Biochemist: The starting design is a 69-residue minibinder: MDDKELLQQMLKSMRNTFRADGELREIFADAGDDDEKQDELIIKYLREDFSDTDFAERLIELWEEYKRQ

Its target is lachrymatory-factor synthase from Iris pallida: MQSSTQKWEVSATSSKLNGVKADQAWSLLAGSYYDLHKYAPSIVVASKKVSDGIRHVTFTRAGSPTVYWSKERLLKMDQDERAYTYESVENTLGLVNMVSKVRVVPAGTDSCAVEWSLVSEPAPGLARSDLTSLLQAAASDTAKKVGEFLRSGAK

Predicted structure:
Amino acid sequence: MQSSTQKWEVSATSSKLNGVKADQAWSLLAGSYYDLHKYAPSIVVASKKVSDGIRHVTFTRAGSPTVYWSKERLLKMDQDERAYTYESVENTLGLVNMVSKVRVVPAGTDSCAVEWSLVSEPAPGLARSDLTSLLQAAASDTAKKVGEFLRSGAK
Amino acid sequence: MDDKELLQQMLKSMRNTFRADGELREIFADAGDDDEKQDELIIKYLREDFSDTDFAERLIELWEEYKRQ
């Protein structure tokens, strides 16, 4: 009898943001932990601050009428890596021991991409590929919104 | 799925989500278990700060179409 649980490790990366330096993108993301709905509108229904370092995120899969939520604790804001790491303290998706990371990856001197990664125990009733699709939508939306906000001067 | 069915599934999922979560359930404090009042409060909640999300835009659009009939 196997005594350990297999863990899922998934990640997704956005298309390259040409003309956006990694520090520019990171400045927006580092200030937007509680405002995830502004950066991932295809999957986030609503998000808000509950207390210092804790956000409540209501979300769905693109085009689905089914809604989930996750209460998430910020673990680390790493300015050198241009990344933040958080865990889910409670969620309705069935993810156990979930840790996730959002990172801005340089792609040359004037370009970058958004990487979203997650580690958790497998969730009942969820395919690993469903998580990959969710992360890809989040990463793609975030990159698109970063580009839009920088072009419009909105922050 | 037609627009009326989609509206009802989205509202049902939002009601179930709000009822199950301690912070969101407080939005329903004045509605009790009345589905129609809860739906109105869900729409109000989304309109205030979240109307730019894809789910909220679609739900509000469907709700407004339904109310015009």
């Amino acid at each position: 009898m196997q005594s350990s649980t297999q863990k899922w490790e998934v990640s997704a990366t956005s298309s390259k943001l040409n003309g956006v330096k990694a520090d520019q993108a990171w400045s927006l993301l580092a200030g937007s932990y509680y405002d995830l709905h502004k950066y991932a509108p295809s999957i986030v229904v609503a998000s808000k601050k509950v207390s210092d370092g804790i956000r409540h995120v209501t979300f769905t899969r693109a085009g689905s009428p089914t809604v989930y939520w996750s209460k998430e604790r910020l673990l680390k804001m790493d300015q050198d890596e241009r990344a933040y790491t958080y865990e889910s303290v409670e969620n309705t998706l069935g993810l156990v021991n979930m840790v996730s990371k959002v990172r801005v990856v340089p792609a040359g001197t004037d370009s970058c991409a958004v990487e979203w990664s997650l580690v958790s125990e497998p969730a009942p009733g969820l395919a690993r590929s469903d998580l990959t699709s969710l992360l890809q939508a989040a990463a793609s939306d975030t990159a698109k919104k970063v580009g839009e906000f920088l072009r419009s001067g909105a922050k | 799925m037609d627009d009326k069915e989609l509206l009802q599934q989205m509202l049902k999922s939002m009601r179930n989500t709000f009822r199950a979560d301690g912070e969101l359930r407080e939005i329903f404090a004045d509605a009790g278990d009345d589905d129609e009042k809860q739906d109105e409060l869900i729409i109000k909640y989304l309109r205030e700060d979240f109307s730019d999300t894809d789910f909220a835009e679609r739900l509000i659009e469907l709700w407004e179409e339904y109310k015009r009939q």

How does it sit?

Structural biologist: The binder's first helix lies along target Pro65, Thr66, Val67 and Trp69. In the following loop, binder Asp21 hydrogen-bonds to target His56, and Glu23 forms a salt bridge with target Lys71. Binder Phe50, Thr53, Asp54 and Phe55 cover a patch around target Val45. All structures and changes in binding here are computed; none is measured.

Biochemist: In which direction do the first round's binder mutations, Gln9→Ile and Asp21→Leu, push predicted binding?

Structural biologist: Steeply downward, and the variant cannot be placed reliably. Gln9 rests against target Pro65, while Asp21 makes a hydrogen bond to target His56 that leucine's side chain cannot. That may matter, but the mutations are not separated. We keep the starting design.

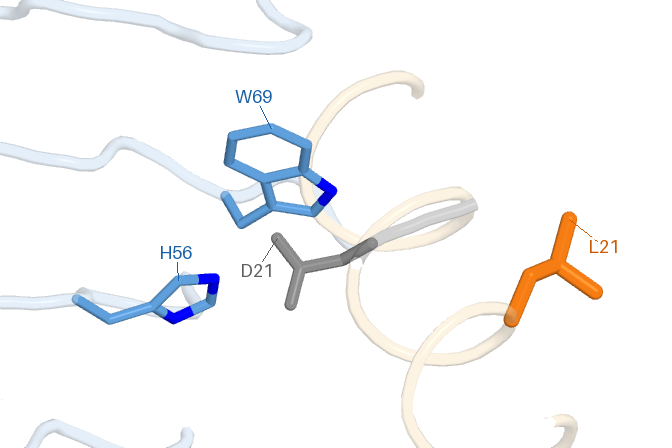
Asp21→Leu, overlaid on the earlier pose near target His56 and Trp69, with the old side chain gray, the new one orange and target residues blue. Throughout, dashed lines are the polar contacts of just the one model drawn; the text goes by what most predictions agree on, which may be fewer bonds.

Biochemist: What's the predicted verdict on Asp21→Ser with Phe55→Tyr?

Structural biologist: Favorable: stronger binding. Ser21 preserves the hydrogen bond to target His56 and now touches Trp69. Tyr55 retains the ring's contacts with target Val45, Thr60, Pro65 and Val67, and adds a hydrogen bond to Pro65's backbone. A hydroxyl plausibly supplies a polar anchor without costing packing, though either mutation could account for the gain. This becomes the current lead.

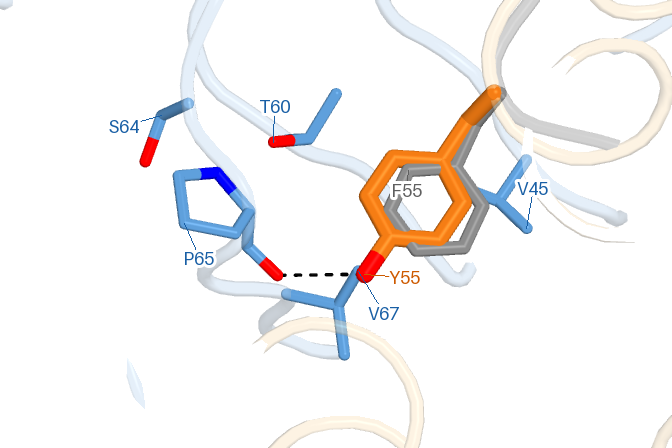
Phe55→Tyr among target Val45, Thr60, Pro65 and Val67.

Biochemist: Are Leu24→Tyr and Tyr55→Arg likely to strengthen binding?

Structural biologist: No, they are predicted to weaken it greatly. Tyr24 adds contact with target Lys48 alongside His56. Arg55 bonds to target Ser64's backbone but loses Pro65 and Val67. I suspect a flexible, charged chain replaces the ring poorly on this largely nonpolar patch, although Tyr24 may contribute. Neither is kept.

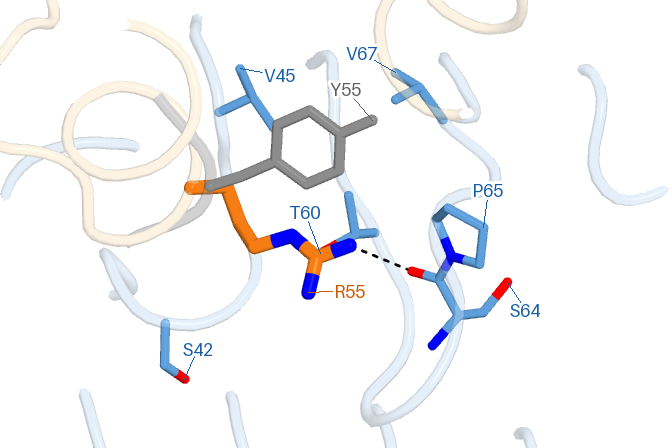
Tyr55→Arg with target Val45, Thr60, Ser64, Pro65 and Val67.

Biochemist: Does combining Ser13→Trp, Thr17→Ile and Tyr55→Glu sacrifice binding strength?

Structural biologist: Yes, heavily in the prediction, with no dependable docking. In the current lead, Ser13 and Thr17 both hydrogen-bond to target Val67's backbone. Their replacements lack hydroxyls, tryptophan is far bulkier, and Glu55 swaps a ring for a charge. Any of these could be responsible, and all are dropped.

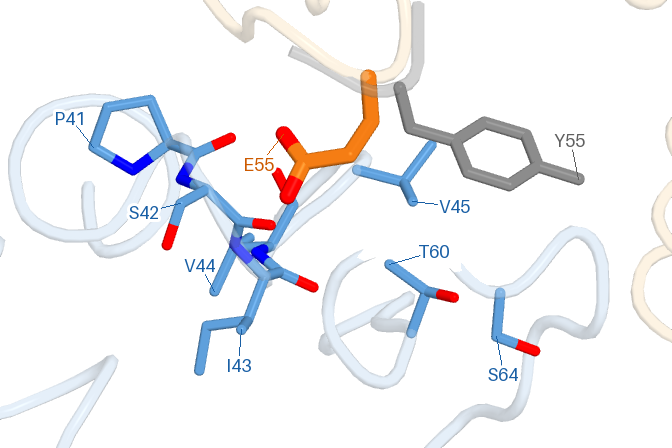
Tyr55→Glu, overlaid on the earlier pose near target Val45, Thr60 and Ser64.

Biochemist: True or false: relative to the current lead, Ala20→Ser, Leu24→Thr and Phe50→Tyr would favor binding.

Structural biologist: True, as modelled. Ala20 only grazes target Trp69, whereas Ser20 hydrogen-bonds to it. Tyr50 keeps phenylalanine's contacts with target His37, Ala46 and Ser47 and adds a bond to Ser47's backbone. Thr24 gives up most of leucine's contact with target His56. The new hydrogen bonds may outweigh that loss, but the credit cannot be divided. All three enter the current lead.

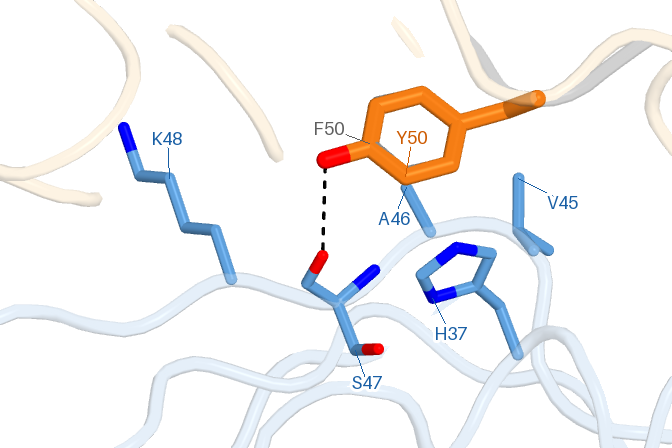
Phe50→Tyr beside target His37, Ala46 and Ser47.

Biochemist: Is Gln9→Arg with Thr17→Glu a gain-of-affinity pair?

Structural biologist: No, predicted affinity is about the same. Arg9 touches target Pro65 as glutamine does. Glu17 loses the hydrogen bond to target Val67's backbone but gains bonds to Thr92 and Trp69, perhaps an even trade. The current lead stands.

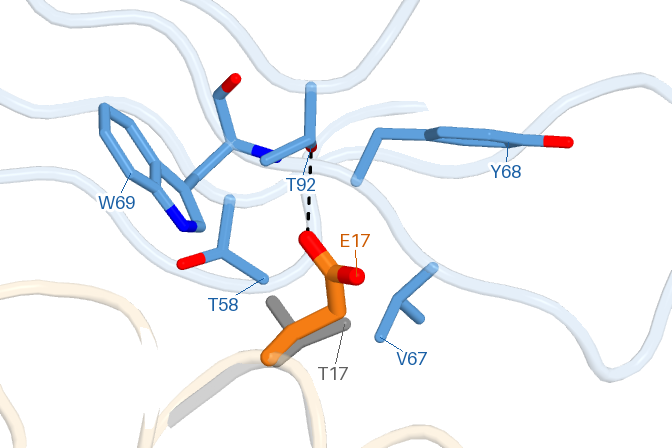
Thr17→Glu with target Val67, Tyr68, Trp69 and Thr92.

Biochemist: Which way do Thr17→Arg and Thr53→Trp move binding?

Structural biologist: Far downward in the prediction, which finds no convincing arrangement. Thr53 sits against target Val44 and Val45 and bonds to Val45's backbone, a fit tryptophan may be too large for. Arg17 also brings length and positive charge, so the cause stays open. Both are discarded.

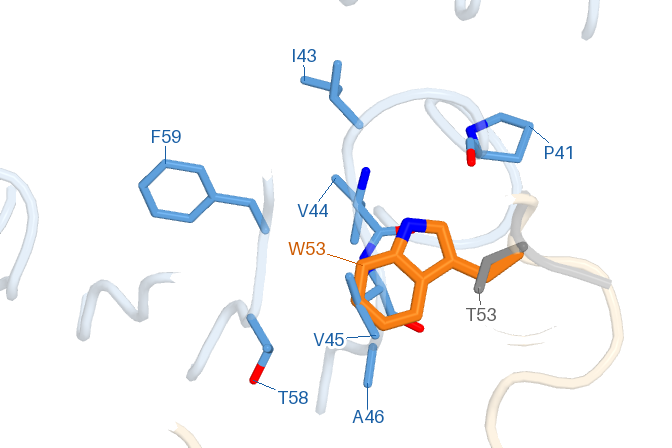
Thr53→Trp, overlaid on the earlier pose near target Pro41, Val44 and Val45.

Biochemist: What's the verdict on Gln9→Leu, Thr53→Tyr and Tyr55→His?

Structural biologist: Strongly unfavorable for predicted binding, and the placement is uncertain. Leu9 removes a polar group near target Pro65. Tyr53 and His55 alter both sides of the grip on target Val45, one adding bulk and the other offering a smaller, more polar ring. That may disrupt the fit, and none is retained.

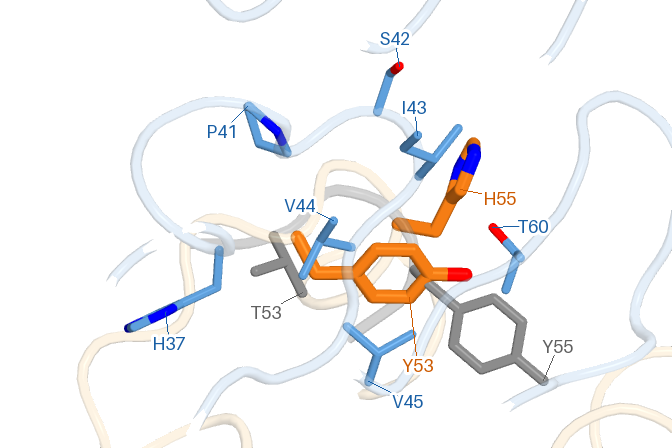
Thr53→Tyr and Tyr55→His near target Pro41, Val44, Val45 and Thr60.

Biochemist: Are Thr17→Ala and Glu23→Asp likely to tighten binding?

Structural biologist: No, they are probably neutral in the model. Ala17 loses contact with target Tyr68 and the bond to Val67, but its backbone bonds to Trp69. Asp23 maintains the salt bridge to target Lys71, so a shorter acid apparently suffices. We stay with the current lead.

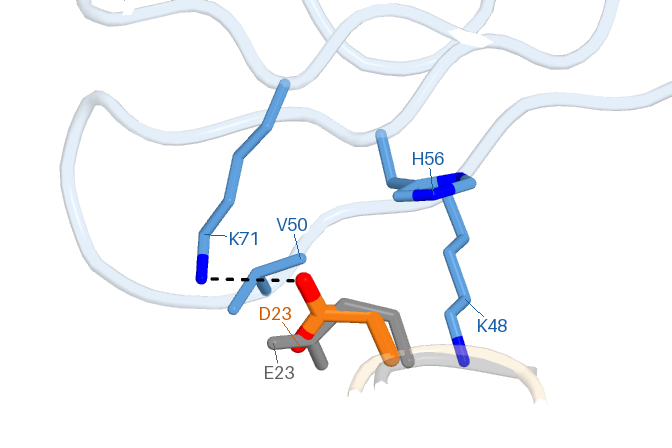
Glu23→Asp with target Lys48, Val50, His56 and Lys71.

Biochemist: Do Gln9→Arg, Ser20→Asp and Glu23→Gln cost binding strength?

Structural biologist: No, predicted strength is roughly preserved. Arg9 still meets target Pro65, and Asp20 still bonds to target Trp69. Gln23 loses the salt bridge but keeps its backbone bond to target Lys48 and its contacts with Val50 and His56. The bridge therefore seems dispensable in this combination. Nothing is carried forward.

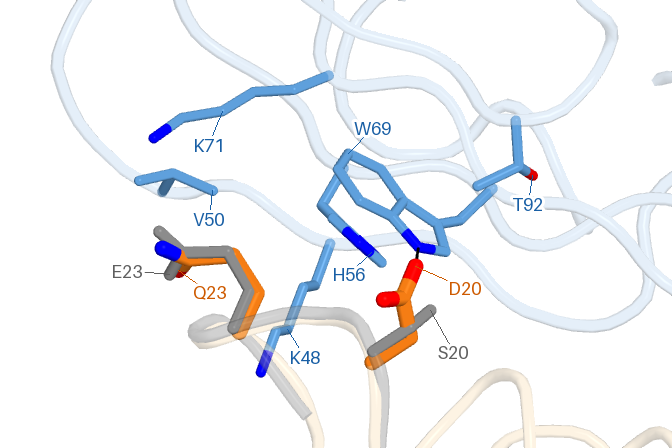
Glu23→Gln and Ser20→Asp near target Lys48, His56, Trp69 and Lys71.

Biochemist: True or false: Gln9→Ala, Thr17→Ala and Arg58→Leu would favor binding.

Structural biologist: False; computed binding is essentially unaffected. Even alanine at position 9 reaches target Pro65, and Ala17 again bonds to target Trp69 through its backbone. Binder position 58 makes no lasting target contact with either side chain. The current lead remains.

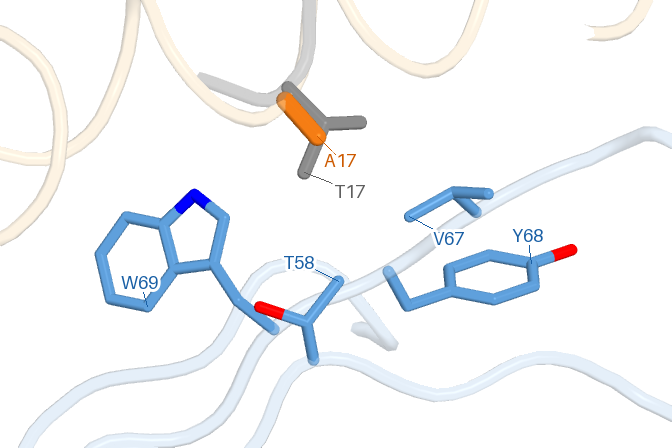
Thr17→Ala beside target Val67, Tyr68 and Trp69.

Biochemist: Are Thr17→Ala, Tyr50→Phe and Asp54→Ala gain-of-affinity mutations?

Structural biologist: No, modelled affinity hardly moves, so they are not adopted. Ala17 behaves as before. Phe50 loses the bond to target Ser47 but keeps the ring contacts, suggesting that the ring matters more than its hydroxyl. Ala54 packs less against target Pro41 yet retains their backbone-to-backbone hydrogen bond, which needs no acidic side chain.

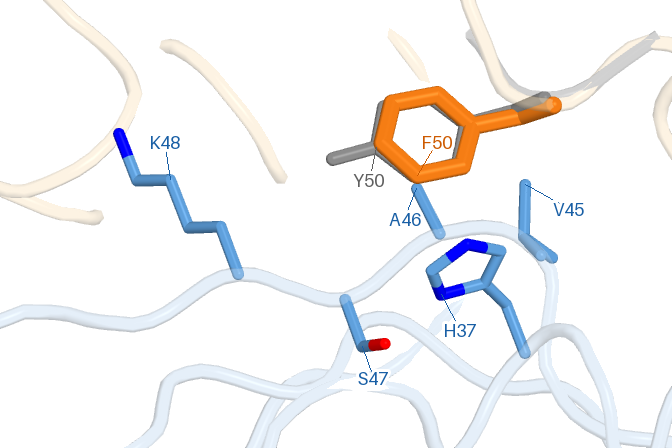
Tyr50→Phe beside target His37, Ala46 and Ser47.

Biochemist: In which direction do Met14→Ile, Glu23→Gln and Thr53→Ile push binding?

Structural biologist: Sharply downward, by the prediction. Ile14 only brushes target Val45 and Val67, which the longer methionine presses against. Ile53 resembles threonine in shape but lacks its hydroxyl, and the bond to target Val45's backbone disappears. Gln23 again loses the salt bridge, which was tolerated earlier, so I suspect the isoleucines. The current lead holds.

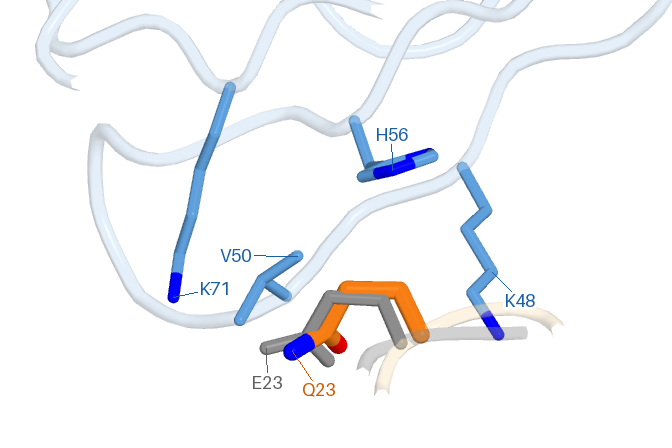
Glu23→Gln with target Lys48, Val50, His56 and Lys71.

Biochemist: And the verdict on Tyr50→Asn, Asp54→Phe and Tyr55→Val?

Structural biologist: Very unfavorable: much weaker predicted binding, with no trustworthy complex. Both tyrosine rings go, one from target His37, Ala46 and Ser47, the other from the patch between Val45 and Pro65. Smaller residues probably cannot cover those surfaces, and Phe54 may crowd target Pro41 and Ser42. The set is dropped.

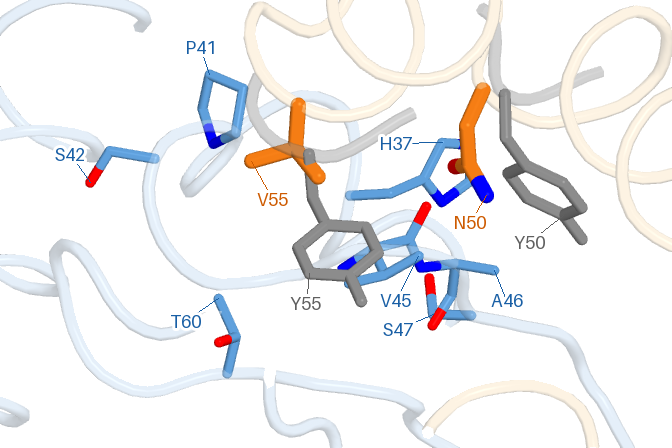
Tyr55→Val and Tyr50→Asn, overlaid on the earlier pose near target His37, Val45, Ser47 and Thr60.

Biochemist: Are Ser21→Ala, Leu46→Val and Asp54→Gln likely to strengthen binding?

Structural biologist: No, a large loss is expected. Ala21 touches target His56 without hydrogen-bonding to it, Val46 loses leucine's slight contact with target Val45, and Gln54 keeps the backbone bond to target Pro41. Binder Ser13 and Thr17 also lose their bonds to target Val67, suggesting that the first helix shifts. The missing His56 bond is a plausible but unisolated cause. None is kept.

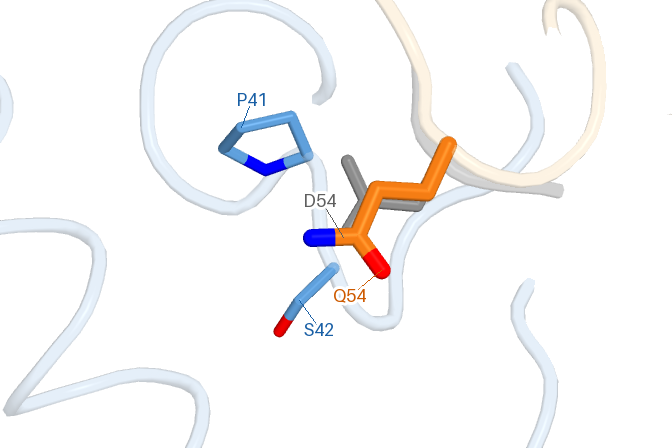
Asp54→Gln beside target Pro41 and Ser42.

Biochemist: Does combining Gln9→Ala, Thr17→Ala and Glu23→Asp sacrifice strength?

Structural biologist: No, predicted strength stays about level. The contact with target Pro65, the backbone bond to Trp69 and the salt bridge to Lys71 are all present, so these shorter side chains appear adequate together. The current lead is unchanged.

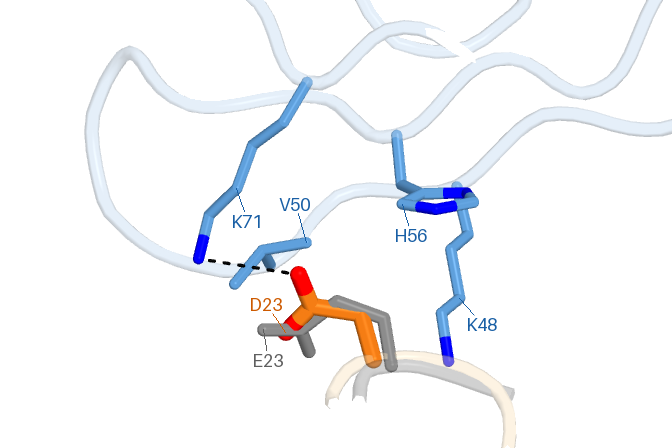
Glu23→Asp near target Lys48, Val50, His56 and Lys71.

Biochemist: True or false: Leu6→Val, Phe18→Met and Thr53→Pro would favor binding.

Structural biologist: False; they are predicted to disfavor it strongly, leaving the binder's position unresolved. Leu6 and Phe18 only skim target Pro65 and Thr58, respectively, though they might support the binder's own fold. Pro53 has neither a hydroxyl nor a backbone NH to donate to target Val45, and it constrains the loop. Any could contribute, and all are set aside.

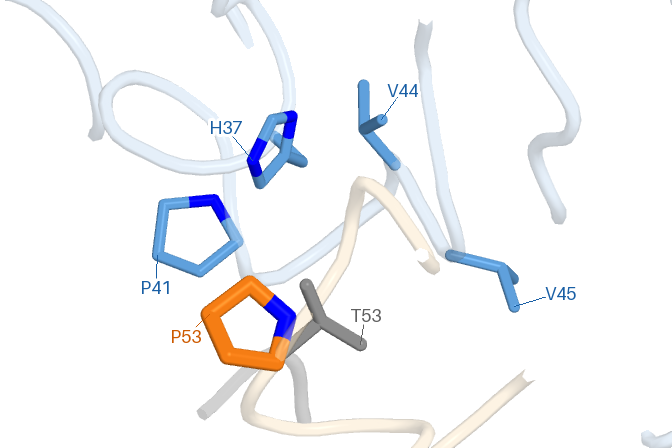
Thr53→Pro, overlaid on the earlier pose near target Pro41, Val44 and Val45.

Biochemist: Which design comes out best overall?

Structural biologist: The one from round five, carrying Ala20→Ser, Asp21→Ser, Leu24→Thr, Phe50→Tyr and Phe55→Tyr. It is predicted to bind far better than the start, with a confidently modelled interface.

Its sequence is: MDDKELLQQMLKSMRNTFRSSGETREIFADAGDDDEKQDELIIKYLREDYSDTDYAERLIELWEEYKRQ

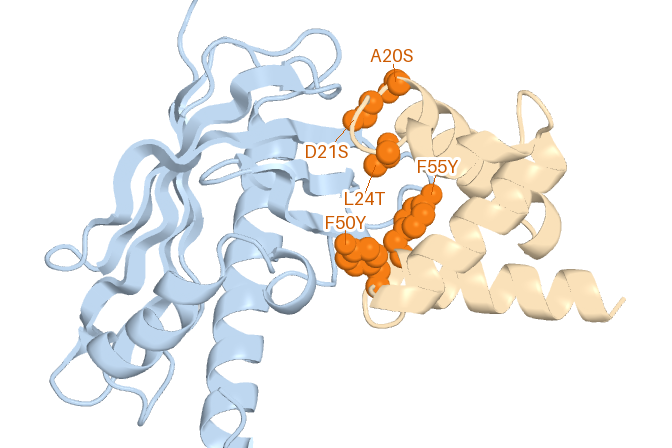
The whole final complex, with the target pale blue, the binder pale orange and side chains that differ from the start as orange spheres.

Biochemist: So what does this target want from a binder?

Structural biologist: The predictions favor nonpolar coverage of target Val45, Pro65 and Val67, edged with hydrogen bonds. On the binder, that means tyrosine at 55, an aromatic ring at 50, and methionine's reach at 14. They also favor small hydrogen-bonding residues: Thr53 for target Val45's backbone, Ser13 for Val67's backbone, Ser21 for His56, and serine or aspartate at 20 for Trp69.

Binder positions 9, 17, 23 and 54 are more forgiving. Alanine is tolerated at 9, 17 and 54, and aspartate or glutamine at 23, without predicted gain. Avoid replacing Thr53, losing the aromatic ring at 50 or the tyrosine at 55, or making 21 nonpolar. Every variant that does so fares much worse, though each carries other mutations too, so these warnings are inferred from combinations.